# Side-chain swaps in a minibinder against a DksA/TraR zinc finger protein

The target was a zinc finger DksA/TraR C4-type domain-containing protein from an Actinomycetes bacterium.

Target sequence: MNNKHLKEFKDRLAIEKNRLEKELRLISKDSLEKSQSEMSGEHGYEDNAADMATTTFERERDESLVWNIKDMLNKINDSLSRIKEGTYGICSDCSQEISIERLEAIPYAENCLRCQSKKT

Starting minibinder sequence: SFSKEEEKVAILAEVLDQRAKISLGKEGRRLYPEAIELVKNGKLSEEQKKELIKYYEEIIKKL

All structures and binding effects described here were computed, not measured.

## Design 1: E7->S and E14->D

With E7->S and E14->D in place, the binder was predicted to underperform the starting sequence, which remained the working design. In the binder's first helix, E7 had hydrogen-bonded to target S99 and rested against target L113, while E14 had formed a salt bridge with target R102 and touched target I106.

Both replacements were shorter and may have reached these partners less easily. The variant had no reliable modelled pose, however, and neither swap could be blamed individually.

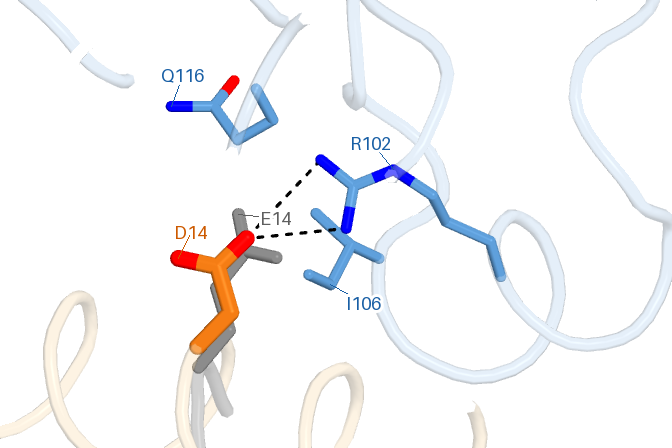
Binder swap E14->D near target R102, I106 and Q116, with the old side chain gray, the new one orange and target residues blue. These views use one predicted model apiece and draw its polar contacts as dashes; the description keeps to bonds found in a majority of the models.

## Design 2: I22->R

The model suggested that I22->R left affinity about where it was, and the swap was not kept. In the first helix, binder I22 had made hydrophobic contact with target I69 and M72. Arginine kept M72, exchanged I69 for target L20 and formed a salt bridge with target E16, but also approached the positive target R19. Gains and penalties may have cancelled.

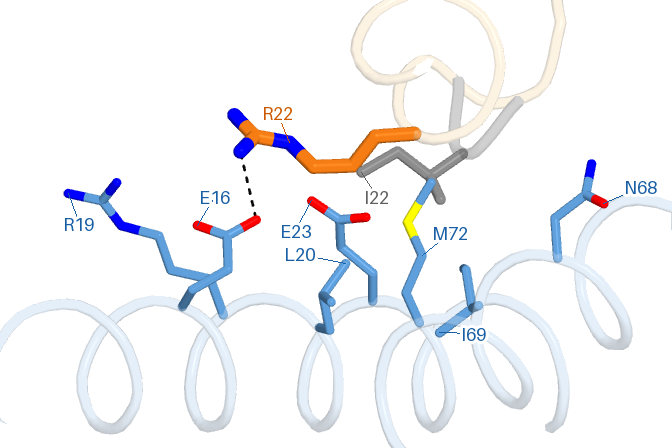
Binder swap I22->R among target E16, R19, L20, I69 and M72.

## Design 3: E7->Q and L24->F

Together, E7->Q and L24->F appeared to have little effect on predicted binding, so the working design stayed unchanged. Binder Q7 still lay against target L113 but lost the hydrogen bond to target S99. In a binder loop, L24 had leaned on target L65, whereas F24 only grazed target R61 and L65. The larger hydrophobic side chain brought no closer fit.

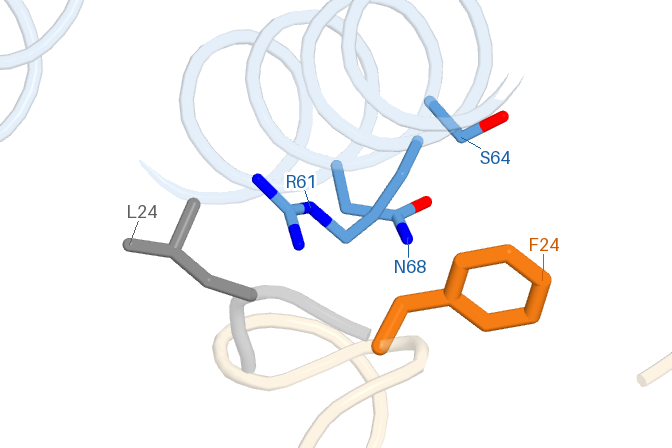
Binder swap L24->F near target R61, S64 and N68, with the old binder overlaid on the new pose.

## Design 4: E7->A

Predicted affinity with E7->A was classed as improved, and this became the working design. Alanine gave up the hydrogen bond to target S99 and only brushed target L113, so the contacts did not explain the gain. Alanine favors helices, and it may also have spared the cost of stripping water from a polar group at the interface.

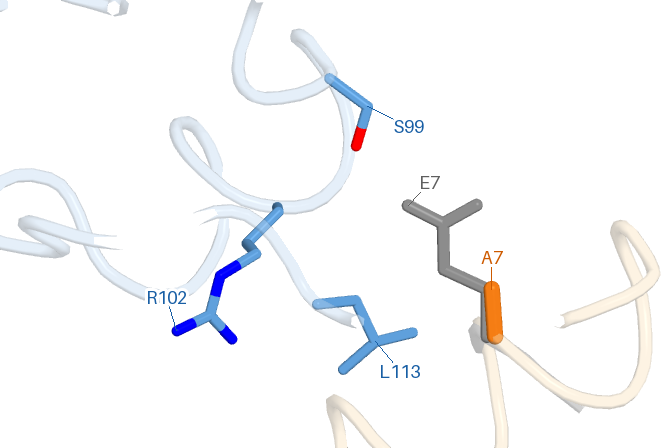
Binder swap E7->A beside target S99, R102 and L113.

## Design 5: G25->Y

G25->Y likely made the binder far looser than the working design, according to the prediction, and was dropped. Binder G25, in the second helix, had made no consistent target contact, and the tyrosine variant could not be placed with confidence. Glycine fits where other residues cannot, so a bulky ring may have crowded the fold or the interface.

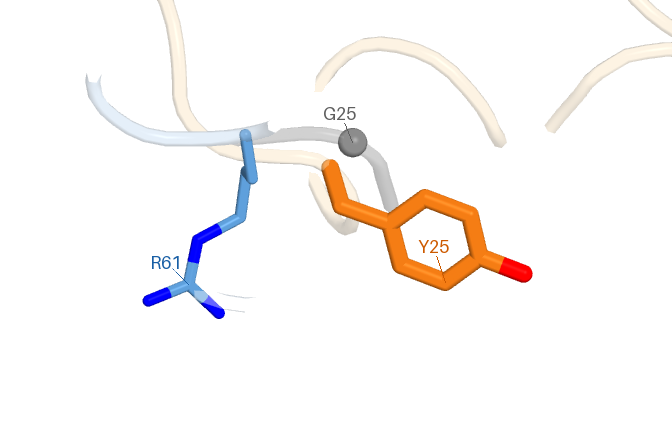
Binder swap G25->Y near target R61.

## Design 6: Q48->E

Carrying Q48->E, the binder was predicted to underperform the working design, which was retained. Neither glutamine nor glutamate at this third-helix position made lasting contact with the target. The swap added a negative charge with little change in shape, but the contacts left the loss unexplained.

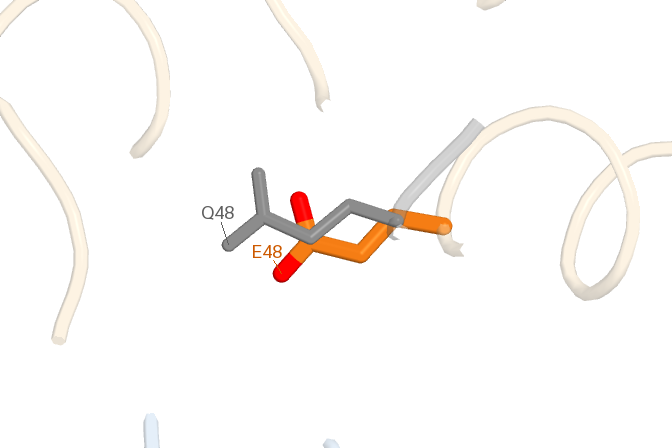
Binder swap Q48->E, with no target residue near enough to draw.

## Design 7: F2->D and I22->R

The model suggested that F2->D with I22->R left affinity much lower than before, and both were discarded. Binder F2, in the N-terminal loop, had nestled against target L113 and S117, while binder I22 had covered target I69 and M72. No dependable pose emerged with both positions charged.

Because I22->R alone had been roughly neutral in the starting sequence, suspicion fell on the aspartate, a poor partner for leucine.

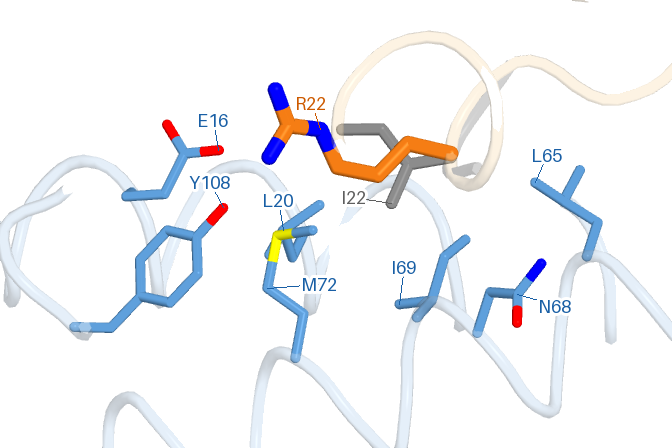
Binder swap I22->R near target E16, L20, I69 and M72, with the variant overlaid on the earlier pose.

## Design 8: I22->R and L24->N

Pairing I22->R with L24->N appeared to impair predicted binding, and neither was kept. Binder R22 again bridged to target E16, touched target L20 and M72, and sat near target R19. Binder N24 stayed against target L65 and added a hydrogen bond to the backbone of target R61.

That bond may not have repaid the cost of putting a polar amide against leucine, although L24->N was not tested alone.

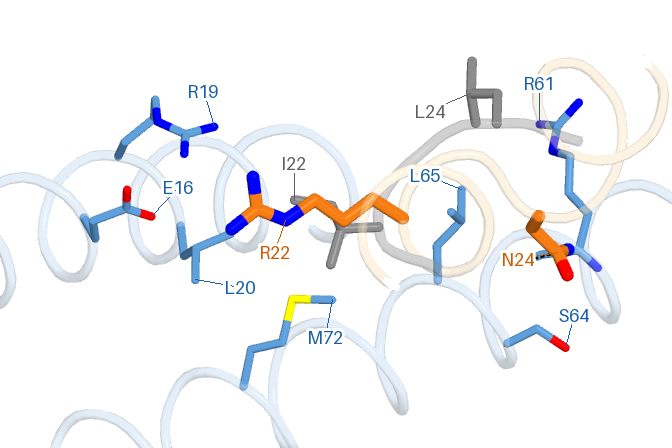
Binder swaps I22->R and L24->N with target E16, R19, L20, R61, L65 and M72.

## Design 9: G28->A and E51->K

Computed affinity with G28->A and E51->K was classed as greatly improved, and both entered the working design. In the third helix, binder E51 had lacked a stable target contact. K51 hydrogen-bonded to the backbone of target S117 and lay against target T120, the last residue of the chain. Lysine's long arm ends in a hydrogen-bond donor, which suits a backbone carbonyl.

Binder position 28 had no regular target partner before or after, but alanine may have steadied the second helix. Either swap, or both, could have supplied the gain.

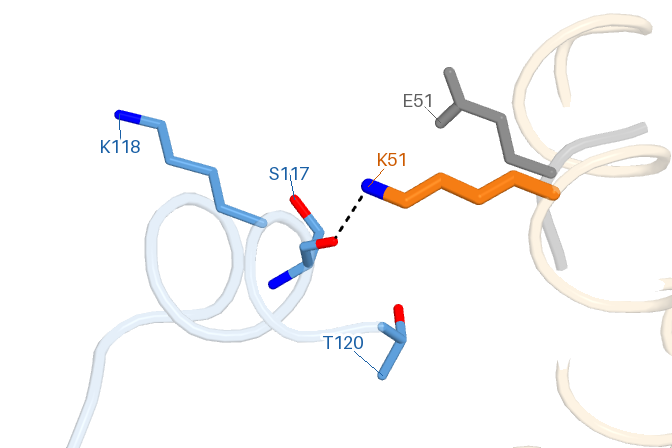
Binder swap E51->K beside target S117, K118 and T120.

## Design 10: Q18->H and K21->M

Q18->H and K21->M were expected to make a far looser binder than the working design, and were set aside. Binder Q18 had touched target M72 and hydrogen-bonded to target Y108; H18 kept both interactions and added packing against target I106 and Y108. Binder M21 preserved lysine's packing and backbone hydrogen bond with target N68, and binder L24 picked up contact with target L65.

Nothing in these contacts accounted for the large loss from this first-helix pair. More contact did not mean stronger predicted binding.

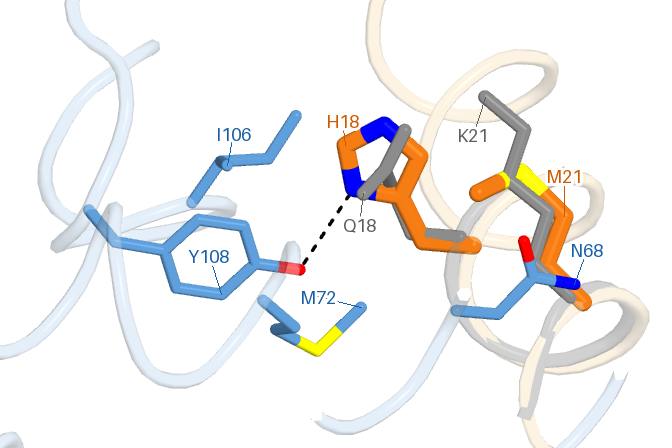
Binder swaps Q18->H and K21->M with target N68, M72, I106 and Y108.

## Design 11: E14->D and Q48->E

With E14->D and Q48->E in place, the binder outperformed the working design in the prediction and replaced it. Binder D14 retained the salt bridge to target R102 and the contact with target I106. Binder Q48 had by now been lightly touching target S117, and E48 formed a hydrogen bond to it. Elsewhere, binder I11 gained target E101 and L113, binder K51 added a hydrogen bond to target S117, and binder Q18 lost its bond to target Y108.

Each swap had appeared earlier in a poorer design, so context seemed to matter. Binder K51, about one helical turn away, may have favored E48 where E51 had repelled it, but the credit could not be divided between the swaps.

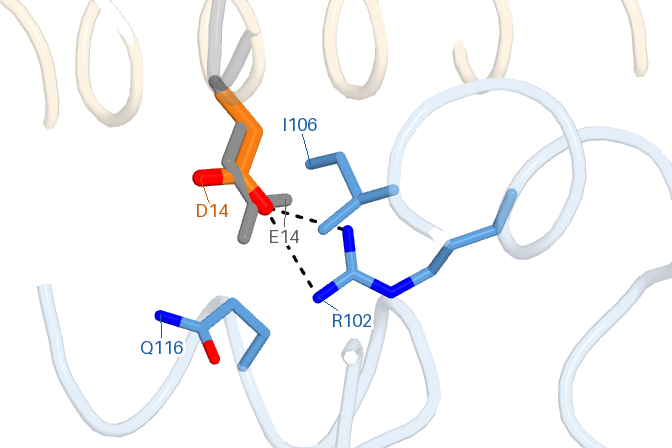
Binder swap E14->D alongside target R102, I106 and Q116.

## Design 12: A7->G and L52->V

The model suggested that A7->G with L52->V left affinity far lower, so the working design stood. Binder A7 had only skimmed target L113, as binder L52 had target T120, and the variant yielded no trustworthy pose. Glycine and valine favor helices less than the residues they replaced, so the first and third helices may have been destabilized.

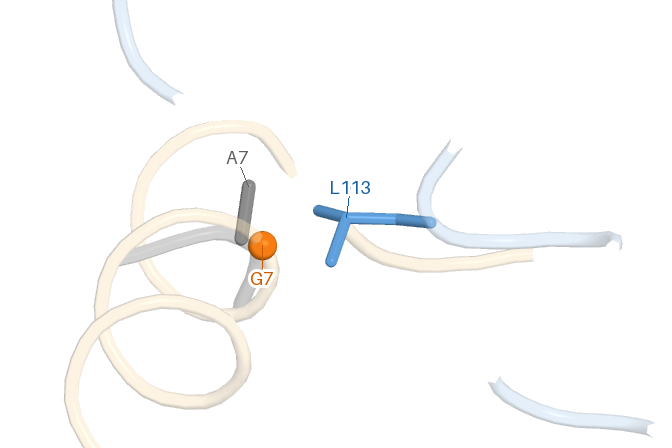
Binder swap A7->G near target L113, with the variant overlaid on the earlier pose.

## Design 13: F2->N

F2->N appeared to impair predicted binding severely and was not carried forward. The ring of binder F2 had rested on target L113 and S117, and with asparagine the complex could not be modelled reliably. This single swap supported the inference from design 7 that a small polar side chain could not replace the ring's broad hydrophobic surface.

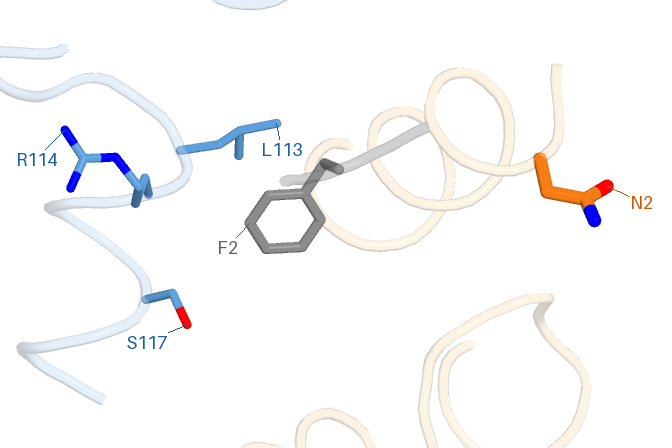
Binder swap F2->N near target L113, R114 and S117, with the variant overlaid on the earlier pose.

## Design 14: A10->H and L52->K

Predicted affinity with A10->H and L52->K was classed as badly compromised, and the pair was dropped. Binder A10 had sat against target L113, while binder L52 had just reached target T120. The variant's placement was uncertain. Histidine may have been too large for alanine's space, or lysine may have disturbed hydrophobic packing around the third helix.

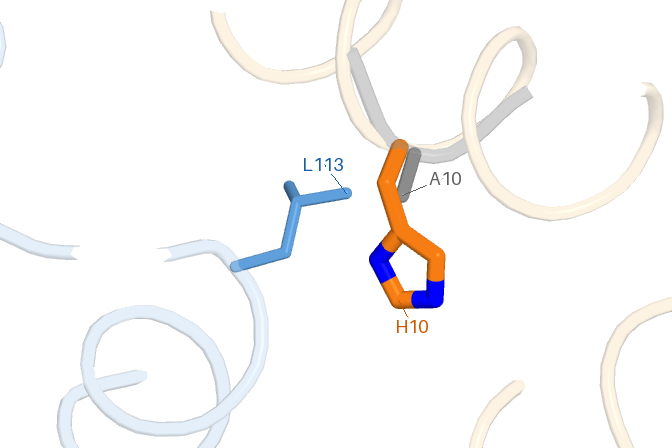
Binder swap A10->H near target L113, with the variant overlaid on the earlier pose.

## Design 15: K21->M and I22->R

By the model's estimate, K21->M with I22->R likely made the binder much looser than the working design, and neither was adopted. Binder K21 had engaged target N68, next to binder I22 on target I69 and M72. The variant had no convincing pose.

Both designs containing K21->M fared far worse, hinting that lysine mattered, although that swap was never isolated.

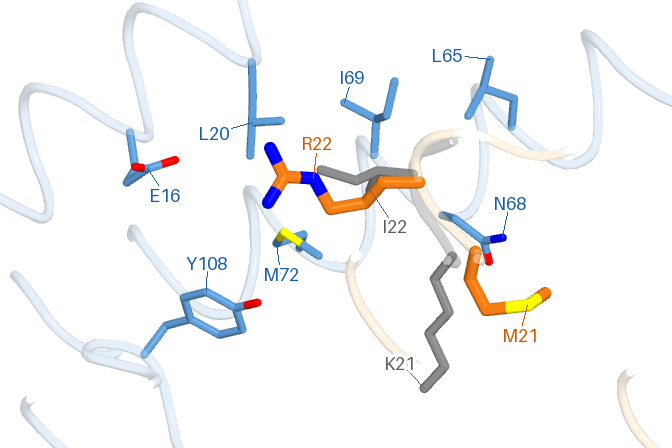
Binder swaps K21->M and I22->R near target L65, N68, I69 and M72, with the variant overlaid on the earlier pose.

## Design 16: Y55->K

With Y55->K in place, the binder was predicted to fall far short of the working design, so tyrosine stayed. In the third helix, binder Y55 had lain against target T120, whereas K55 found no lasting partner. The pose shifted, and binder F2 lost contact with target S117. The rigid ring may have helped seat the binder in a way that flexible lysine could not.

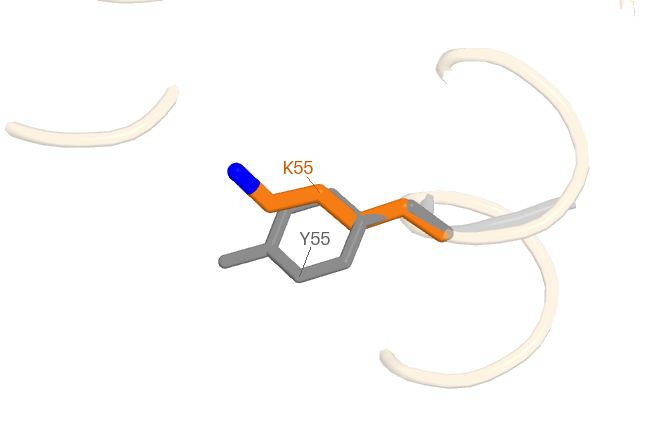
Binder swap Y55->K, with the old binder overlaid on the new pose and no target residue near enough to draw.

## The final design: E7->A, E14->D, G28->A, Q48->E and E51->K

Design 11 was the best overall, with a confidently modelled interface and far better predicted binding than the start.

Final sequence: SFSKEEAKVAILADVLDQRAKISLGKEARRLYPEAIELVKNGKLSEEEKKKLIKYYEEIIKKL

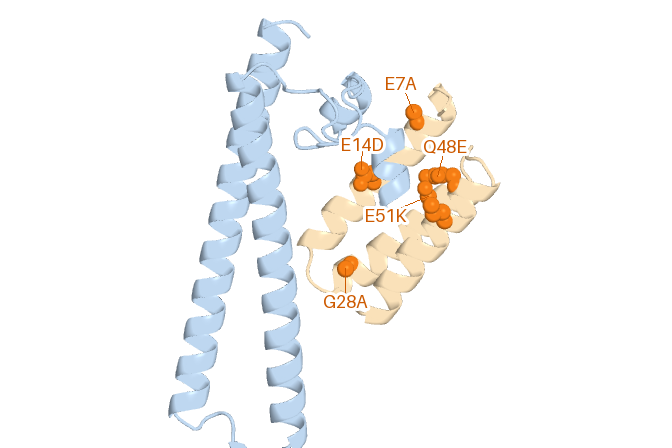
The whole final complex, with the target pale blue, the binder pale orange and side chains that differ from the start as orange spheres.

## What this target wants from a binder

Around target L113, the predictions favored nonpolar binder residues: aromatic F2, small A7 and A10, and I11. Along the first helix, an acid at binder position 14 paired with target R102, and binder V15 met target I106. Binder K21 engaged target N68, while binder I22 covered target I69 and M72; arginine there offered no predicted advantage.

At the target's C-terminal end, the favored arrangement had binder E48 and K51 hydrogen-bonding to target S117, with binder K51 and aromatic Y55 against target T120. Binder E48 featured in a gain only once K51 was present.

The predictions argued against a small polar residue at binder position 2, tyrosine at 25 and lysine at 55. Less directly, paired swaps cautioned against glycine at binder position 7, histidine at 10 or 18, methionine at 21, asparagine at 24, and valine or lysine at 52.